A minibinder for a DUF2487 domain-containing protein

The target was a DUF2487 domain-containing protein from Thermoactinomycetaceae.

Target sequence: MMKLCTVDDQEWQQVAPFVDTLILPVASCLMEQKQVPFQSLHRLERVAERVEQGLQGRVFLLPTIVDYGMAAELFRAVIHNTVQSLQKSGFAHLVVLTDEKHTHLGDDESLDSPVFSMITKVVSCEPTDDMWELEKHVREATESIVQNWQNSY

Starting binder sequence: QTREELVELLKEIRDELLKQGNYEAYQLLFKAYRQGNYEEVLDILKDVGLTDYAEKFKRFFKQ

Here is the predicted structure of the unmutated complex.
């Protein structure tokens, strides 16, 4: 598992020439009266982990950026500036995995370039979702990433 | 044969396995490579029908 918080330097040196893609999960966690949206947050994080596991050796999973109820313009600026910084990282591709509340992240074409491609994939949070819907999200995100690699020739 | 050439060969193998959607072979091959198990890399390449790549890989690690 290539995750920022768990990979050591020696392991990184062995895989770094092959890793060119960042996965950035972006989630909402709006809590009121101790009501916590566990299902949607956990699904997004499970999808991100499963996608990294299936594409291990080329992708690097970043920690989730969580919106705890920030003003929409401020959170959009946080993500925009984060992506701008990642454009300088030496990685060639960014995959943003987000929830339904941040679908606008895919609309900013100024963050895409010939040397740094960005795609956004929405992981829906339906109340009735089960393991089949989890596997569907994993497959669809994985296929989108592979397609993006082929299109960035 | 240099390390840069080996890295490029391994990237070609990776890209072909991912293009085929063979994520299991992709993971097993790169795990074997990281562990230095080059015979397993060759076996996997032959099993998935990438015999030309197997011959190229073998030349880096003469067995």
């Amino acid at each position: 598992m290539m995750k920022l918080c768990t990979v050591d330097d020696q392991e990184w040196q062995q895989v770094a020439p092959f890793v060119d893609t960042l996965i950035l999960p972006v989630a909402s966690c709006l809590m009121e009266q101790k009501q916590v949206p566990f299902q949607s947050l956990h699904r997004l994080e499970r999808v991100a982990e499963r996608v990294e596991q299936g594409l291990q050796g080329r992708v690097f999973l970043l920690p989730t950026i969580v919106d705890y109820g920030m003003a929409a313009e401020l959170f959009r600026a946080v993500i925009h500036n984060t992506v701008q910084s990642l454009q300088k990282s030496g990685f060639a591709h960014l995959v943003v995995l987000t929830d339904e509340k941040h679908t606008h992240l895919g609309d900013d074409e100024s963050l895409d370039s010939p040397v740094f491609s960005m795609i956004t994939k929405v992981v829906s949070c339906e109340p009735t979702d089960d393991m089949w819907e989890l596997e569907k999200h994993v497959r669809e995100a994985t296929e989108s990433i592979v397609q993006n690699w082929q299109n960035s020739y | 044969q240099t390390r840069e050439e080996l890295v490029e060969l391994l990237k070609e193998i990776r890209d072909e396995l991912l293009k085929q959607g063979n994520y299991e072979a992709y993971q097993l091959l790169f795990k074997a490579y990281r562990q230095g198990n080059y015979e397993e890399v060759l076996d996997i390449l032959k099993d998935v029908g990438l015999t030309d790549y197997a011959e190229k890989f073998k030349r880096f690690f003469k067995q």

Every structure and outcome described here was a computed prediction, with nothing measured in a laboratory.

The first variant, R14Q+D15P+Y26P, changed two residues in the binder's first helix and one in its second. The starting design had no reliable placement on the target, so the old residues had no assignable partners. The variant came out behind in the prediction, and the start remained the running best. Its placement was also uncertain. Proline lacks the backbone NH that helical hydrogen bonding needs, so the two prolines may have disturbed the fold.

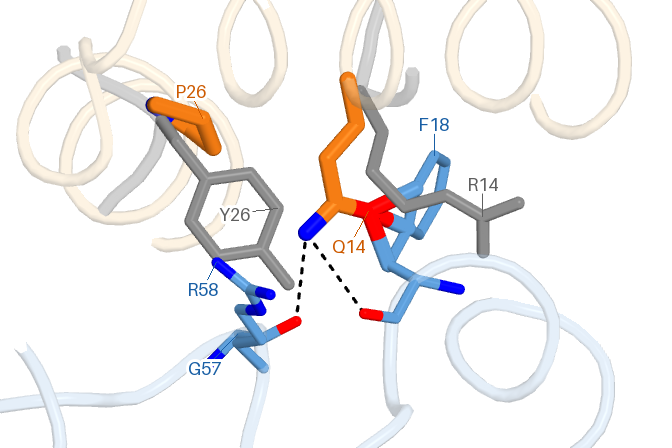
Binder edits R14Q and Y26P near target F18, G57 and R58, with the old binder laid onto the new pose, old side chains gray, new ones orange and target residues blue. The close-ups each come from a single predicted structure, whose polar contacts are dashed; the discussion ignores those that don't recur across predictions.

L10M replaced a leucine in the first helix, again without known partners, with the more flexible methionine. Predicted affinity stayed about level, and the edit was dropped. Exchanging one hydrophobic side chain for another left the binding mode unresolved.

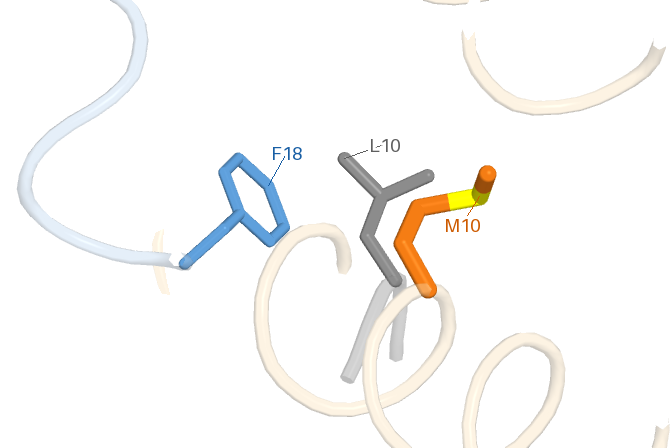
Binder edit L10M beside target F18.

R34Y put an aromatic ring on the second helix in place of an arginine whose contacts were undefined. The calculation had no real preference, so the start was retained. The tyrosine did lie against target Q14 and V15, but those contacts brought no evident advantage.

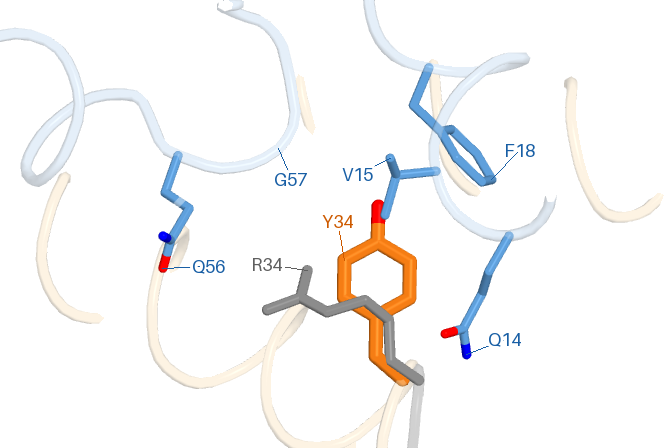
Binder edit R34Y with target Q14, V15, F18, Q56 and G57.

R3K exchanged one positive residue for another early in the first helix, where the arginine had no established partner. The edit was predicted to be harmless but was not kept. The lysine made no consistent contact with the target, which fitted the neutral result.

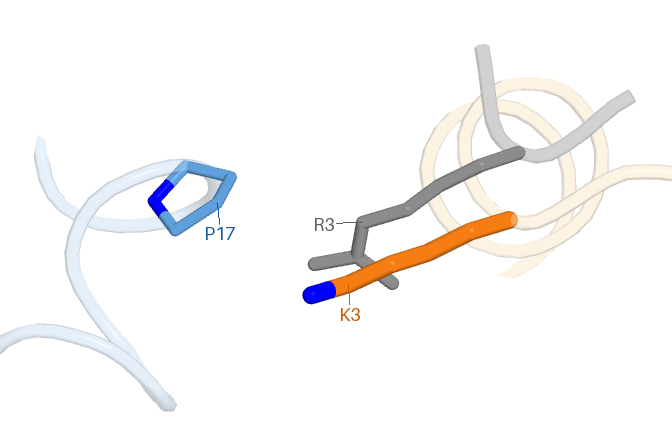
Binder edit R3K shown with target P17.

G21R gave a long, charged side chain to the loop between the binder's first two helices, where the glycine had no defined contacts. Predicted affinity increased greatly, and this variant became the running best. R21 formed a salt bridge with target E143, rested against V146 and hydrogen bonded to Q150. These target residues lay on successive turns of one helix. Arginine probably suited them because its hydrocarbon stem could cover the valine while its guanidinium group reached the polar neighbors.

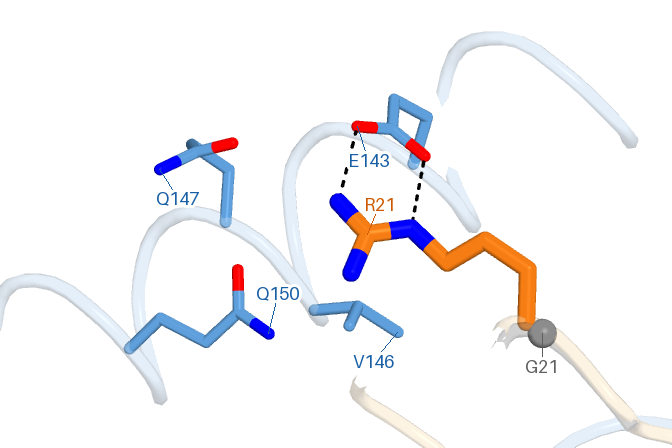
Binder edit G21R with target E143, V146, Q147 and Q150.

On that background, F30W enlarged a ring on the second helix that had made no lasting contact with the target. The variant came out far ahead in the prediction and became the running best. W30 nestled against target V15, F18, Q56 and G57, suggesting that the broad indole could span the gap between a target helix and a target loop. Its neighbors also adjusted: binder R21 gained a hydrogen bond to target Q147, binder Q27 settled against target G54, and binder R34 met target V15. Binder Y26 and Q27 lost hydrogen bonds to the target backbone at R58 and Q53, respectively, apparently an affordable price.

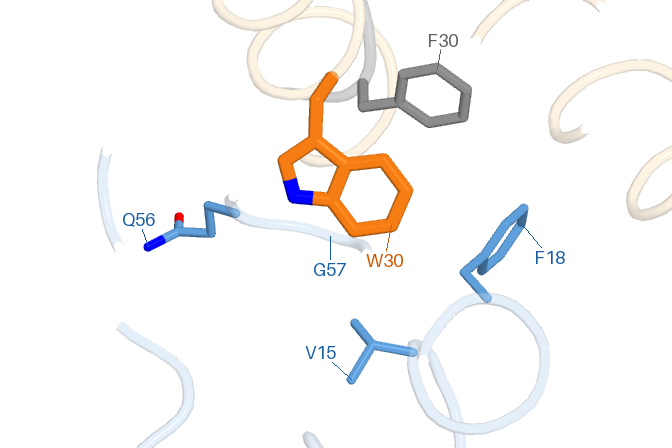
Binder edit F30W among target V15, F18, Q56 and G57.

V7S placed a small polar residue in the first helix, where valine had touched target P17 and F18. It underperformed in silico and was discarded. The serine still reached F18 but no longer P17, while binder Y26 traded packing against target Q56 for a hydrogen bond to the backbone of target L55. The target's proline and phenylalanine rings offered a nonpolar surface, which serine probably covered less well.

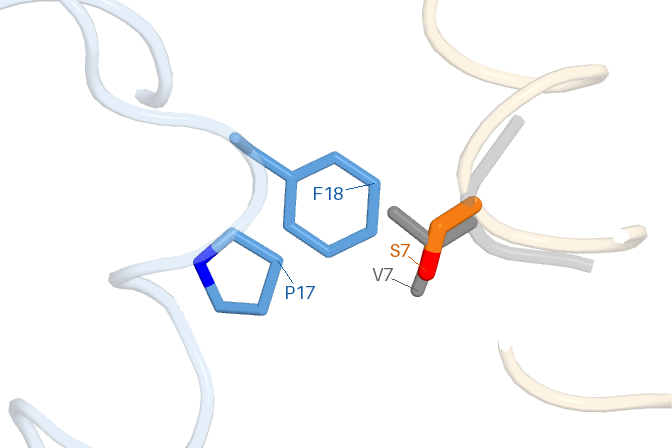
Binder edit V7S beside target P17 and F18.

R14E+L18K+Y33Q altered three interface residues. In the first helix, R14 had hydrogen bonded to the backbone of target F18 and lain against target R58 despite their shared positive charge, while L18 had touched target W149. In the second helix, Y33 had rested on target F18. The variant was strongly disfavored by the calculation and was set aside. The binder no longer had a dependable placement at all. Putting polar side chains against two target aromatic rings was a plausible cause, although the effects of the three edits could not be separated.

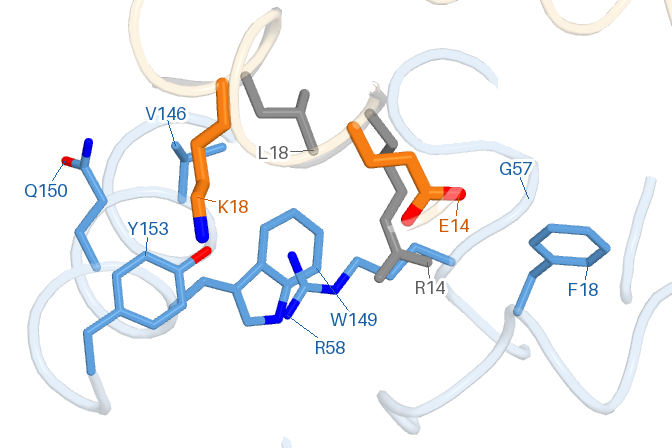
Binder edits L18K and R14E, with the variant laid onto the earlier design's pose, near target F18, G57, R58, V146, W149, Q150 and Y153.

V7I+L10I+R14N changed one face of the first helix. V7 had touched target P17 and F18, L10 had touched F18, and R14 had bonded to the F18 backbone while sitting close to target R58. Predicted affinity increased, and all three edits entered the running best. Both isoleucines kept their predecessors' partners, whereas N14 had no persistent target contact. Relief of the repulsion between the arginines may have outweighed the lost hydrogen bond, or the isoleucines may have fitted more snugly. No variant isolated either effect.

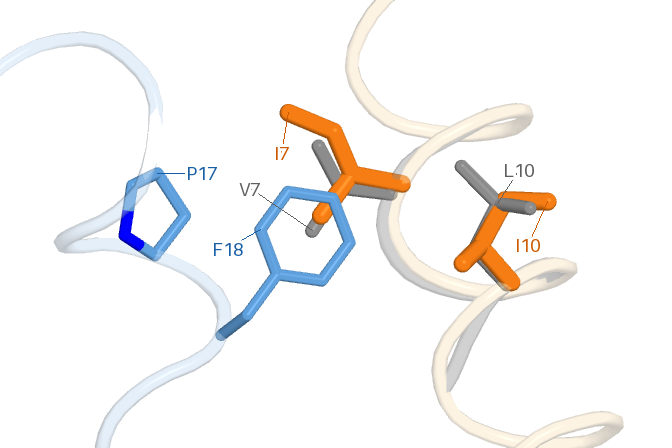
Binder edits V7I and L10I beside target P17 and F18.

K56R replaced a lysine in the binder's fourth helix that had not engaged the target. Predicted affinity was essentially unchanged, and the running best stood. The arginine also stayed out of the interface and preserved the charge, so little effect was to be expected.

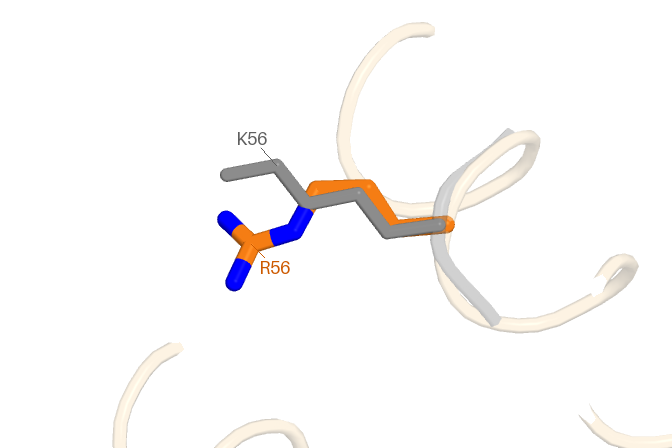
Binder edit K56R, with no target residue near enough to be drawn.

W30F returned phenylalanine to the position where tryptophan had contacted target V15, F18, Q56 and G57. The edit was predicted to be harmful, and tryptophan stayed. The smaller ring reached only F18 and G57, and binder R34 lost a hydrogen bond to target Q14. With the exchange now made in both directions, the indole's greater reach seemed the likely source of its advantage.

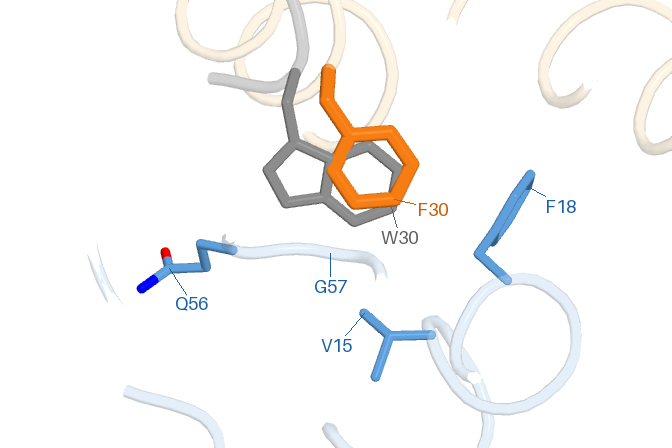
Binder edit W30F among target V15, F18, Q56 and G57.

Y26H changed a tyrosine on the second helix that had hydrogen bonded to the backbone of target L55 and Q56 and leaned on L55. This variant came out behind in the prediction and was not adopted. Histidine kept only the bond to Q56, and neighboring binder Q27 lost its bond to the backbone of target G54. The shorter side chain probably could not supply both the packing and the polar contacts of tyrosine.

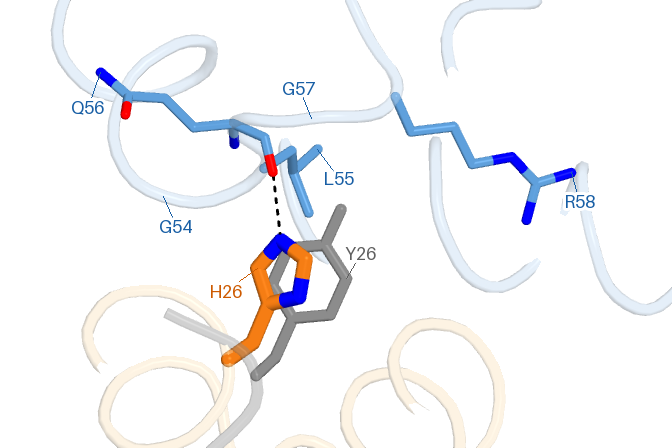
Binder edit Y26H alongside target G54, L55, Q56, G57 and R58.

Y23F+Y26F+Q27F removed three polar groups from the second helix. Y23 had lain against target L55, T142 and V146, Y26 had touched target L55 and bonded to the backbone there and at Q56, and Q27 had touched target G54 and bonded to its backbone. Predicted affinity decreased, leaving the running best in place. F23 kept the same partners and F26 contacted target L55 and Q56, but F27 only grazed target Q53. The hydrogen bonds from positions 26 and 27 were gone. Their loss was a reasonable explanation, since covering backbone polar groups without giving them partners is costly, though no single edit could be blamed.

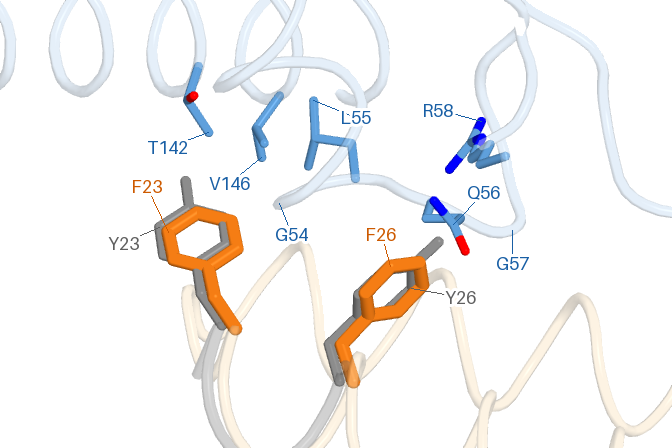
Binder edits Y26F and Y23F with target G54 through R58, T142 and V146.

R21G+L28E+W30F combined two reversions with a new negative charge on the second helix. R21 had formed a salt bridge with target E143, packed against E143 and V146, and hydrogen bonded to Q147 and Q150. Binder L28 had no regular target partner, and W30 had spanned target V15, F18, Q56 and G57. The variant underperformed by a wide margin in silico and was rejected. Neither G21 nor E28 held a target contact, F30 lost target Q56, and binder R34 exchanged its hydrogen bond to target Q14 for a salt bridge with target E11. The decline exceeded that of W30F alone, most plausibly through the loss of R21, although L28E may have contributed.

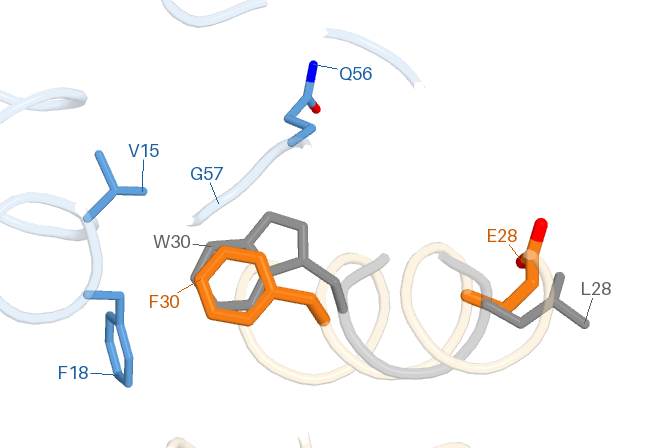
Binder edits W30F and L28E shown with target V15, F18, Q56 and G57.

W30F+K31S+R34L lay wholly in the second helix. W30 had again contacted target V15, F18, Q56 and G57, K31 had lacked a stable target partner, and R34 had bonded to target Q14 while touching V15. The calculation disfavored this combination, and it was not carried forward. F30 retained only target F18 and G57, S31 remained unengaged, and L34 touched target V15 without the hydrogen bond. W30F alone had given a similar outcome, so the other two edits showed no clear sign of either rescue or further harm.

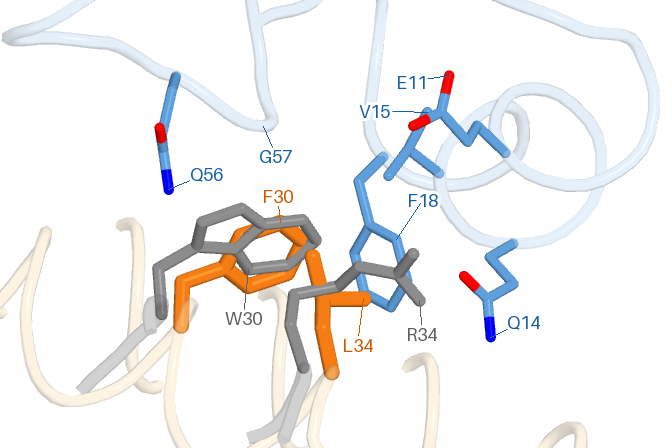
Binder edits W30F and R34L with target E11, Q14, V15, F18, Q56 and G57.

Y33W enlarged a ring on the second helix that had rested against target F18. The variant finished about even with the running best in the prediction, and tyrosine was retained. The tryptophan likewise touched only F18. Unlike at position 30, the larger ring apparently found no additional surface to cover.

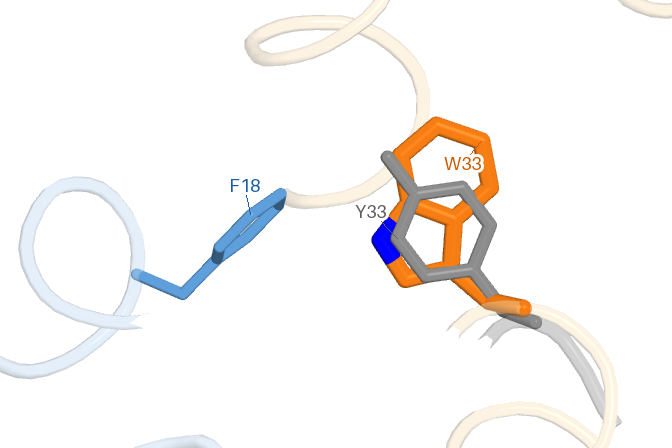
Binder edit Y33W beside target F18.

The best design overall carried V7I+L10I+R14N+G21R+F30W. It came out far ahead of the start in the prediction, and its interface was modelled with confidence.

Final binder sequence: QTREELIELIKEINDELLKQRNYEAYQLLWKAYRQGNYEEVLDILKDVGLTDYAEKFKRFFKQ

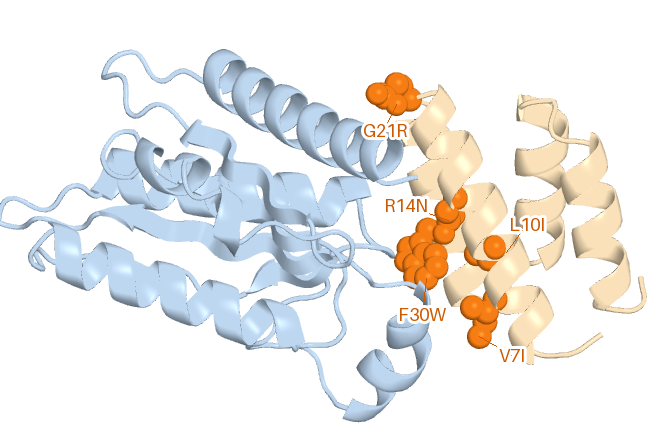
The whole final complex, with the target pale blue, the binder pale orange and the side chains that differ from the start as orange spheres.

Against this target, the predictions most clearly favored two binder anchors. One was arginine at position 21, which matched the charge of target E143, covered V146 and donated hydrogen bonds to Q147 and Q150. The other was tryptophan at position 30, broad enough to join target V15 and F18 to the loop at Q56 and G57.

Around these anchors, the calculation favored nonpolar cover for target P17 and F18, supplied by binder I7, I10 and an aromatic residue at position 33, where tyrosine and tryptophan served about equally. The target backbone from G54 to Q56 appeared to call for hydrogen bonding partners, namely binder Y26 and, less certainly, Q27. The best design also set binder L18 against target V146 and W149, binder Y23 against target L55, T142 and V146, and binder D15 in a salt bridge with target R58, though none of these was tested alone.

The predictions argued against glycine at binder position 21, smaller rings at 26 and 30, and serine at 7. With less certainty, because the edits came in groups, they also argued against prolines within the helices, polar replacements facing target F18 and W149, a positive charge beside target R58, and purely nonpolar side chains where the target's backbone offered hydrogen bonds.